# A minibinder against a Gardnerella M23 family peptidase

The starting design is a helical minibinder of 94 residues that lays its second helix across an M23 family peptidase from Gardnerella.

Target sequence, possibly one domain of the protein: MLWPVKHVRILRPFDPPEKPWMAGHRGVDLEAKEGTKLFAPANGIISFAGVVAHKNVVSIKHGSITSTFEPAKTFLSVGESVKRGQLIGSVSRGSDHCDNSCVQWGLKKDKRHYEDPAIKASMRRIVWKPIK

Starting binder: QQVKENYNNEDYKEELIDHLYDMLGDLQKKFKTYETLKKKALNAAEVIKVAKKNFGDSKEVKELFKEMKEFAKDMKDDPIKSDVLDDFFIKYLQ

Co-folded model of the target and the binder:
């Protein structure tokens, strides 16, 4: 998979909760501001676009796994096919835990089950990944 | 507001439930002020009402409500959070 933003900086890593209702982080927070362009991480179909719990959400189904983005908007319709690296929309404003300075990317495999997007991204395998 | 809003109720339900679990997890974090905790609890209660009203018969929402009992037990260990949750829990049962 590709990173959904051109400038990649992880502000909050994936940290899955032990139980669904416990504290955790079901995706990664990527540095971004309102209007930052979003790109499809892989081939897929727009599966969701709407407001949920006061946040704008966009989702792309990549076969058995689904990308979610919040806060995000798309100019595409649900059911529309996208190619890897295709522009799909932009980061929007909304209620957010990062003061509108990030977009969260989640990878959903099953109901309540998320995987680490950073593992799936096209970043090269690195023994060390220093964060500056 | 979304210009290209077009999705089915099942997809909306699943997104709503995942966001509710996130909101419950956020309530277990440390807060700078009581007012911040109270505001987040009220926001979660509003979204819980939406889930109950529109999807209360679904298996997934019933499971969420069952797990909220475990959530409430964990929150009662903090006296400040316990006070907010008593109000939140009462509103949820109404």

The early turns of helix 2 cover target F48 and V52 on one side and meet target K108, K111 and R112 on the other. Its later turns join helix 4 in surrounding target W21, which sits in a loop. Helices 1 and 3 add peripheral contacts.

None of these binders has been made or assayed, so all structures and binding effects are computed. Each mutant carries one substitution in the template, meaning the best design so far. Substitutions are always in the binder.

## The stretch after helix 2

How does the K29E mutant bind compared with the template?

Prediction: Much more weakly. Binder K29, in the loop after helix 2, lies near the similarly positive target R12, and glutamate turns that pairing into a salt bridge. However, binder G25 loses its backbone hydrogen bond to target W21, and binder D22 comes near the negative target E70. The new bridge may come at the expense of the surrounding fit.

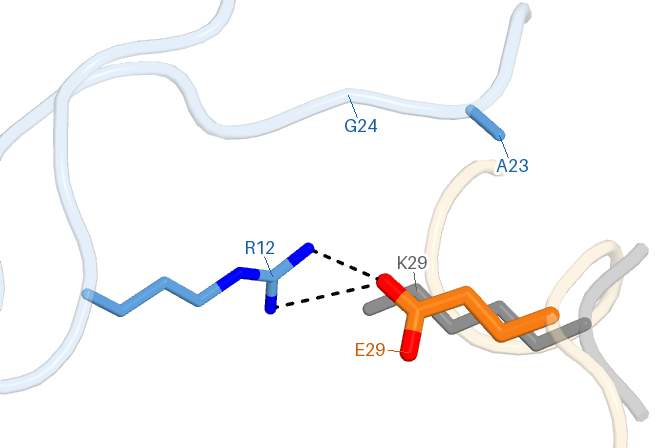
K29E near target R12, A23 and G24, with the old side chain gray, the new one orange and target residues blue. Only one of the repeated predictions is pictured each time, with dashes for its possible hydrogen bonds; a bond that most other predictions lack is treated as absent in the text.

Is the design a worse binder after Y34E?

Prediction: Yes, it binds worse. Neither residue at this helix 3 position keeps contact with the target. Elsewhere, binder E46 gains a hydrogen bond to target H54, but binder E15 loses one to target S59 and binder E70 leaves target W21. The tyrosine may support the binder's own fold.

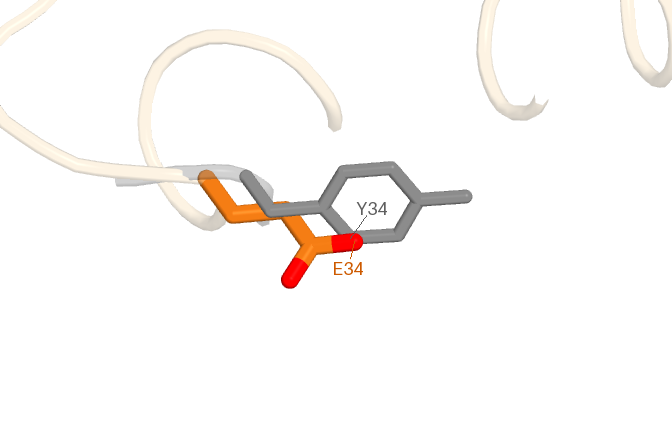
Y34E, with no target residue close enough to draw.

Does the F31I mutant retain less affinity than the template?

Prediction: Yes, it retains less. This loop position is also off the interface, yet binder contacts with target A49, V52 and W21 fall away. Isoleucine is hydrophobic but smaller and branched, so it may fail to replace the ring's internal packing.

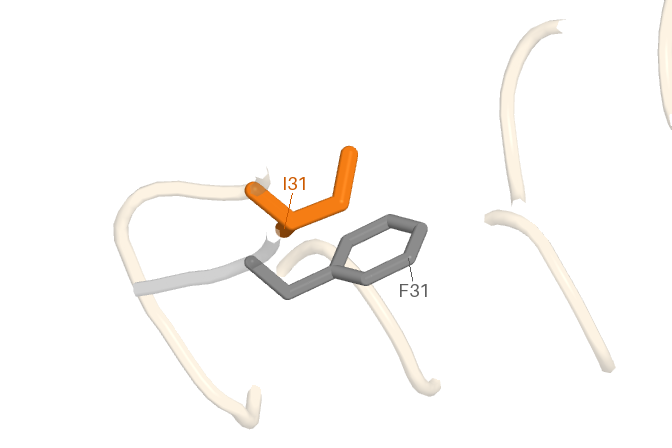
F31I, with no target residue near enough to show.

## Helix 2 across the target's face

Would G25I make binding worse or better?

Prediction: Worse. Binder G25, late in helix 2, makes a backbone-to-backbone hydrogen bond with target W21. Isoleucine instead rests against target W21 and A23. Having no side chain probably lets glycine approach the target loop more closely.

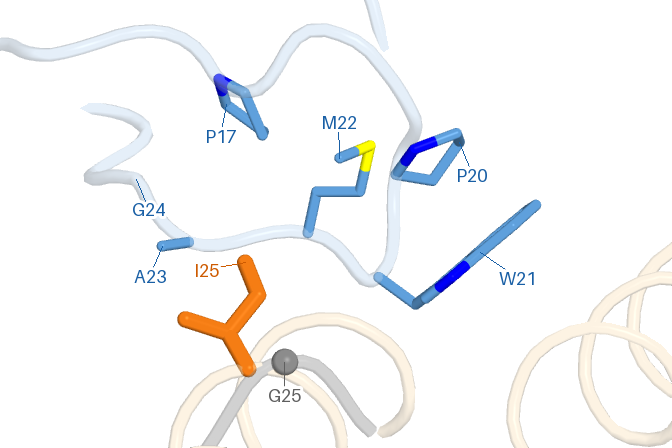
G25I beside target P20, W21, M22 and A23.

How does the Y12R mutant compare with the template in binding?

Prediction: It binds far more weakly. Near the start of helix 2, the tyrosine covers target F48 and V52, whereas arginine keeps only F48. Binder N6 and Y7 in helix 1 lose their contacts too. A flexible, charged side chain seems a poor cover for this hydrophobic patch.

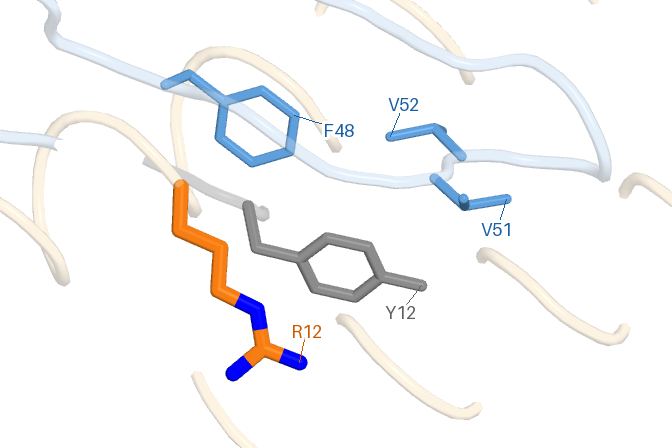
Y12R beside target F48, V51 and V52.

Does Y21M leave the design a worse binder?

Prediction: Yes, much worse. Midway along helix 2, the tyrosine spans target P20, W21 and R112. Methionine misses W21, and binder E14, I17 and D18 all lose their hold on target R112. The broad ring plausibly both meets the tryptophan and positions the arginine.

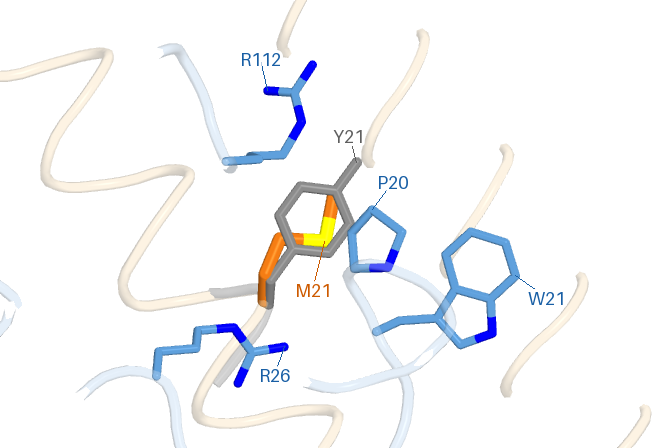
Y21M among target P20, W21, R26 and R112.

Does the L24A mutant keep less affinity than the template?

Prediction: Yes, it keeps less. Binder L24 in helix 2 lies against target W21. Alanine still touches the ring, but binder E70 no longer does. The smaller side chain probably leaves the pocket around the tryptophan underfilled.

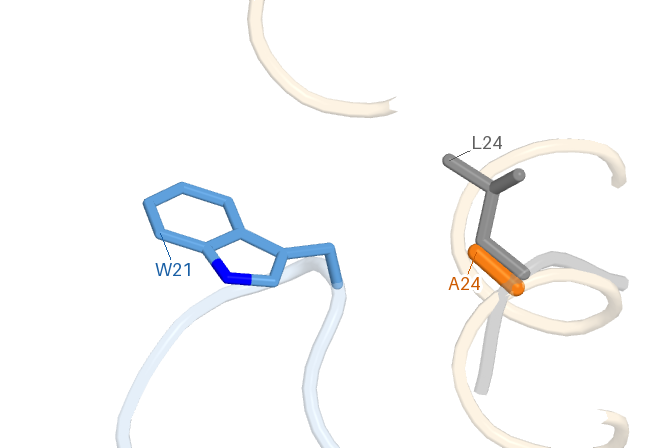
L24A next to target W21.

Hypothetically, would D22Y weaken binding or strengthen it?

Prediction: Neither, to any clear degree. Binder D22 in helix 2 lies along target R26 and forms a salt bridge with it. Tyrosine keeps the contact without the charge. An aromatic ring can sit well against arginine, which may make up for the lost bridge.

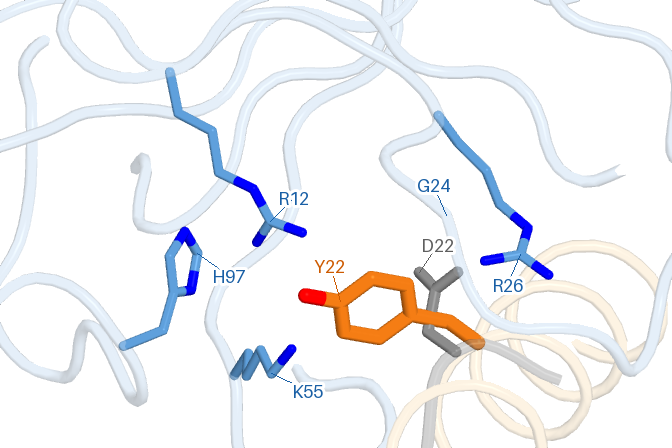
D22Y near target R12, R26, K55 and H97.

How does the E14K mutant bind relative to the template?

Prediction: More weakly. Early in helix 2, the glutamate forms salt bridges with target K111 and R112. Lysine only grazes target K108, and binder I17 and D18 lose R112, although binder E63 picks it up. A positive side chain is probably unwelcome in this positive cluster.

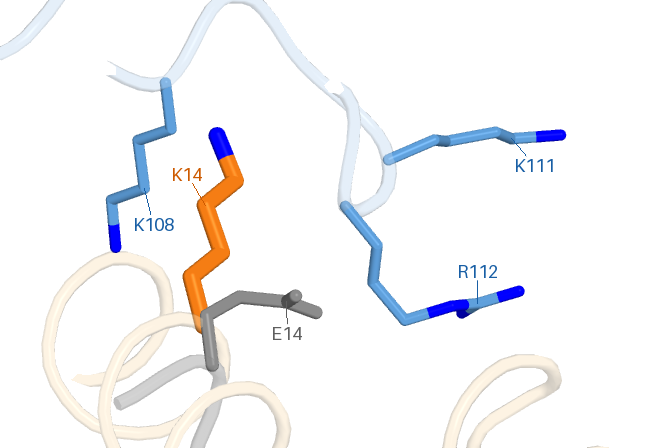
E14K facing target K108, K111 and R112.

Is binding worse after H19W?

Prediction: Yes, it is worse. Binder H19, central in helix 2, touches target V52 and A53 and hydrogen-bonds to target E70. Tryptophan keeps only the nonpolar contacts, while binder Y12 and L16 lose target V52. The larger ring may displace its neighbors as well as giving up a polar partner.

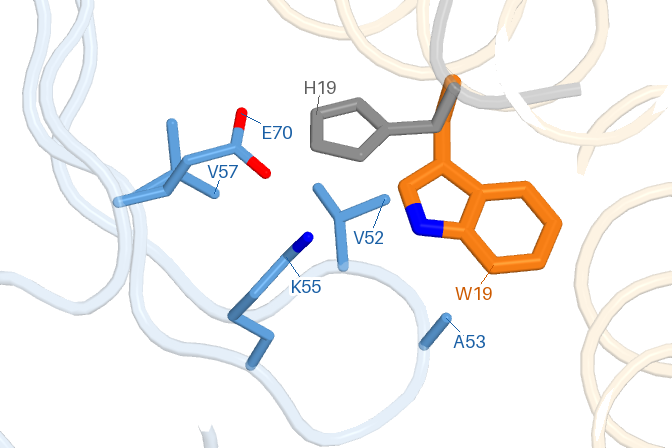
H19W beside target V52, A53 and E70.

Does the D18T mutant hold less affinity than the template?

Prediction: Yes, it holds less. From helix 2, the aspartate forms salt bridges with target K108 and R112 and a hydrogen bond with target Y114. Threonine hydrogen-bonds to K108 and still touches Y114, but has no charge. Binder E63 and E67 now pair with target R112, apparently without making up the loss.

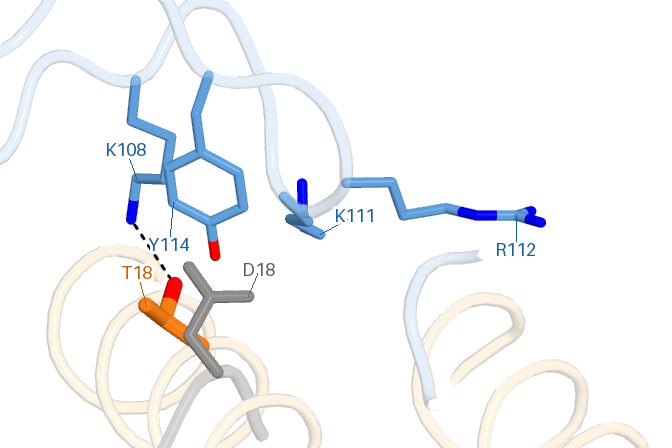
D18T among target K108, K111, R112 and Y114.

## Helix 4 and the pocket for target W21

Would E60L be worse or better for binding?

Prediction: Far worse. Binder E60 in helix 4 forms a salt bridge with target K111, which leucine cannot do. The mutant has no reliably modelled position on the target, so its contacts are unknown and the lost bridge is only a possible cause.

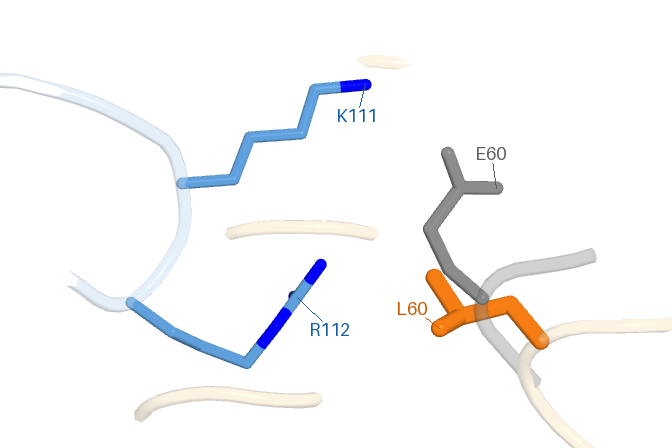
E60L near target K111 and R112.

How does the L24G mutant bind compared with the template?

Prediction: Much more weakly. The helix 2 side chain that meets target W21 is gone, and the complex is too uncertain for contacts to be read. Leucine, alanine and glycine fare progressively worse here, which suggests that bulk matters. Glycine may also loosen the helix.

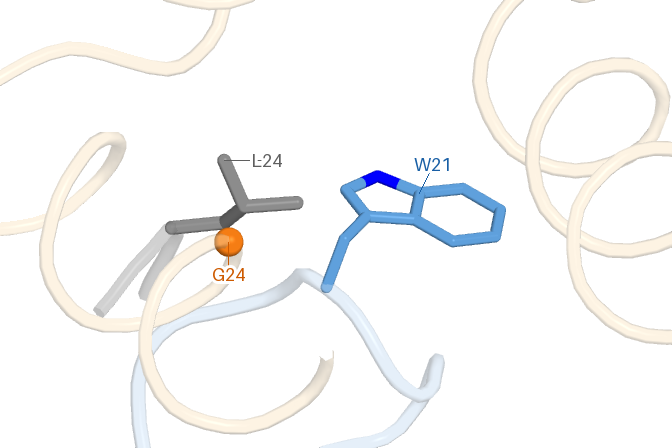
L24G next to target W21.

Is the design a worse binder after E67D?

Prediction: No, it binds better. Both acids at this helix 4 position lie against target W21, so the contacts do not explain the gain. Aspartate, one carbon shorter, may simply fit more neatly beside the ring. E67D is carried forward in the new template.

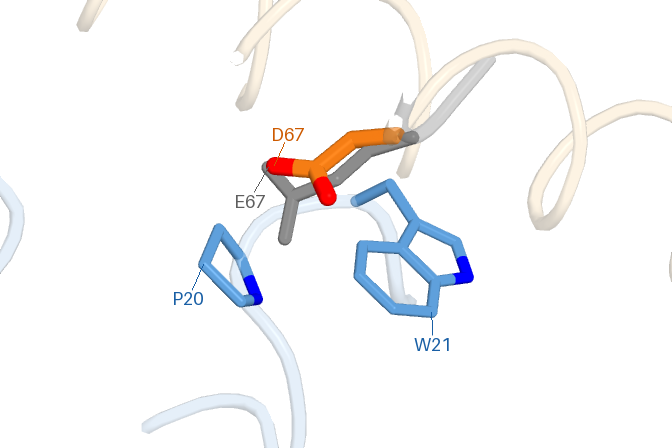
E67D beside target P20 and W21.

## The early turns of helix 2

Does the E14D mutant retain less affinity than the template?

Prediction: Yes, it retains less. Glutamate reaches target K111 and R112, while aspartate pairs only with target K108. Together with E14K, this suggests that the position needs length as well as negative charge.

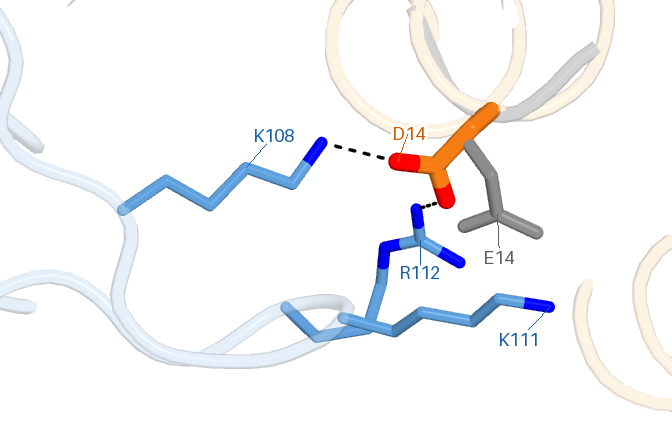
E14D facing target K108, K111 and R112.

Hypothetically, would E15M hurt binding or help it?

Prediction: Neither; it stays about the same. Binder E15 lies over target F48 and V52 and hydrogen-bonds to target S59. Methionine keeps the hydrophobic contacts and drops the bond, perhaps an even trade. The template keeps its glutamate.

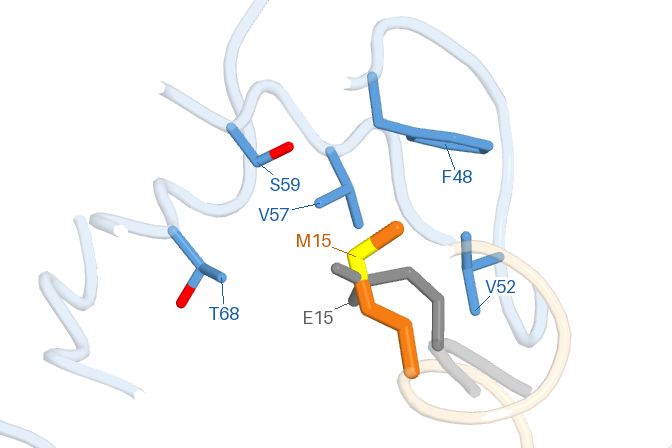
E15M over target F48, V52 and S59.

How does the D11F mutant compare with the template in binding?

Prediction: It binds about as well. At the start of helix 2, the aspartate only brushes target S47 and F48, and phenylalanine settles against both. Meanwhile binder E15 loses target F48 and S59, which may cancel the benefit. The substitution is not kept.

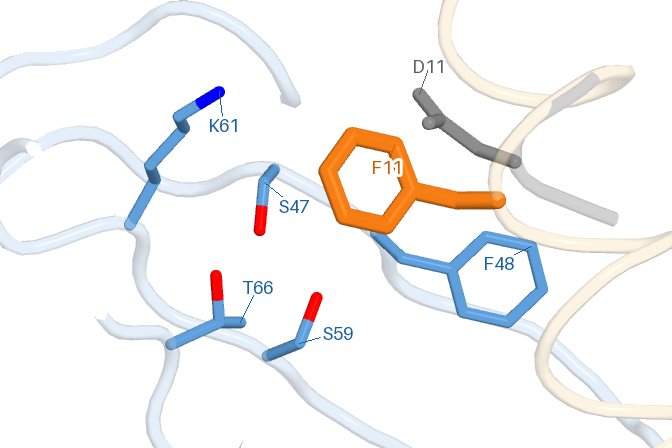
D11F beside target S47, F48 and S59.

Does E15L leave the design a worse binder?

Prediction: No, it binds better. Leucine covers target F48 and V52 and gives up the hydrogen bond to target S59, while binder E14 swaps its bridge to target K111 for one to K108. Methionine touches the same patch without a gain, so leucine's compact, branched shape may matter beyond its hydrophobicity. E15L joins E67D in the template.

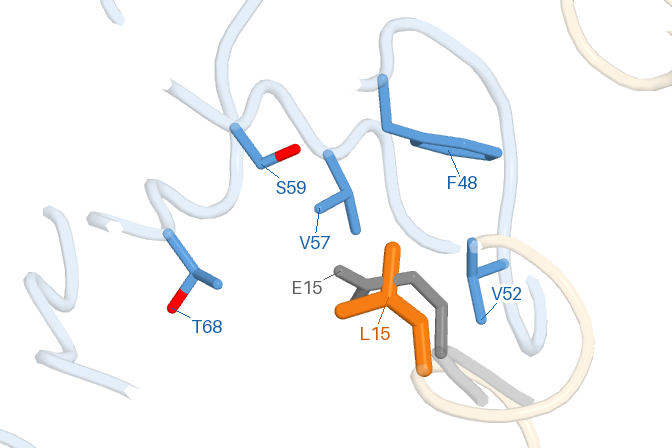
E15L over target F48, V52 and S59.

## The loop between helices 2 and 3

Does the K30Y mutant keep less affinity than the template?

Prediction: No, it keeps about the same. Neither lysine nor tyrosine at this loop position stays in touch with the target, and the side chain probably faces solvent. The template is unchanged.

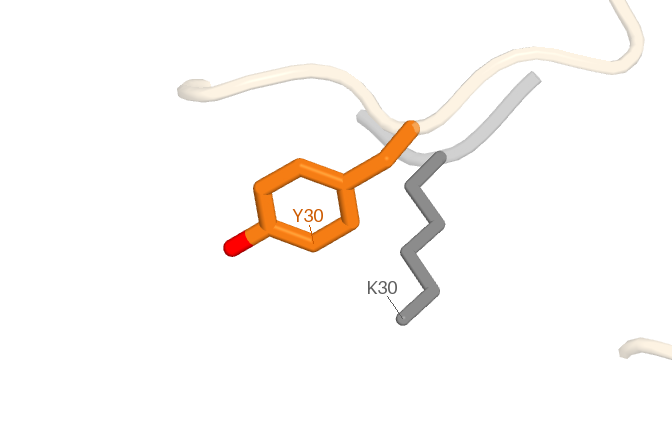
K30Y, with no target residue close enough to draw.

## What the target wants from a binder

The best design carries E15L/E67D. It is predicted to bind far better than the starting design, with a confidently modelled interface.

Final binder: QQVKENYNNEDYKELLIDHLYDMLGDLQKKFKTYETLKKKALNAAEVIKVAKKNFGDSKEVKELFKDMKEFAKDMKDDPIKSDVLDDFFIKYLQ

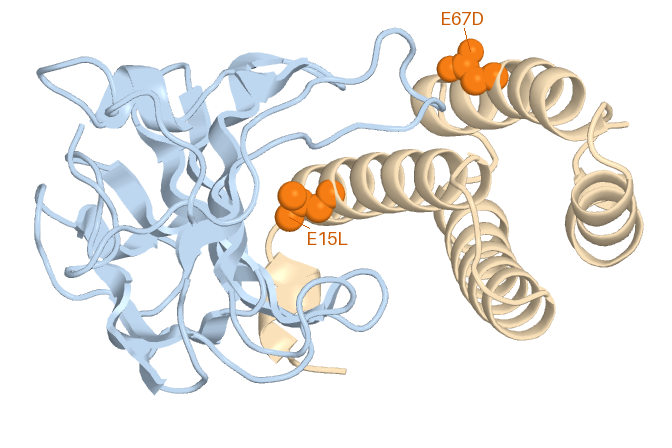
The final complex, with the target pale blue, the binder pale orange and the E15L/E67D side chains as orange spheres.

Around target W21, the predictions favor a close-fitting pocket: an aromatic ring at binder 21, leucine's bulk at 24, glycine at 25 and aspartate over glutamate at 67.

Over target F48 and V52, they favor tyrosine at binder 12 and leucine at 15. Histidine at 19 suits the edge of this patch, where it can also hydrogen-bond to target E70.

Against target K108, K111 and R112, they favor acids with suitable reach: glutamate at binder 14 and 60, and aspartate at 18, which also engages target Y114.

Binder positions 11, 22 and 30 tolerate the aromatic residues tried, without a predicted gain. The predictions argue against shrinking binder 24, enlarging 19 or 25, putting a positive charge at 12 or 14, or removing the acids at 18 and 60. They also favor keeping binder F31 and Y34, which lie off the interface, and K29, where an added salt bridge comes with much weaker computed binding.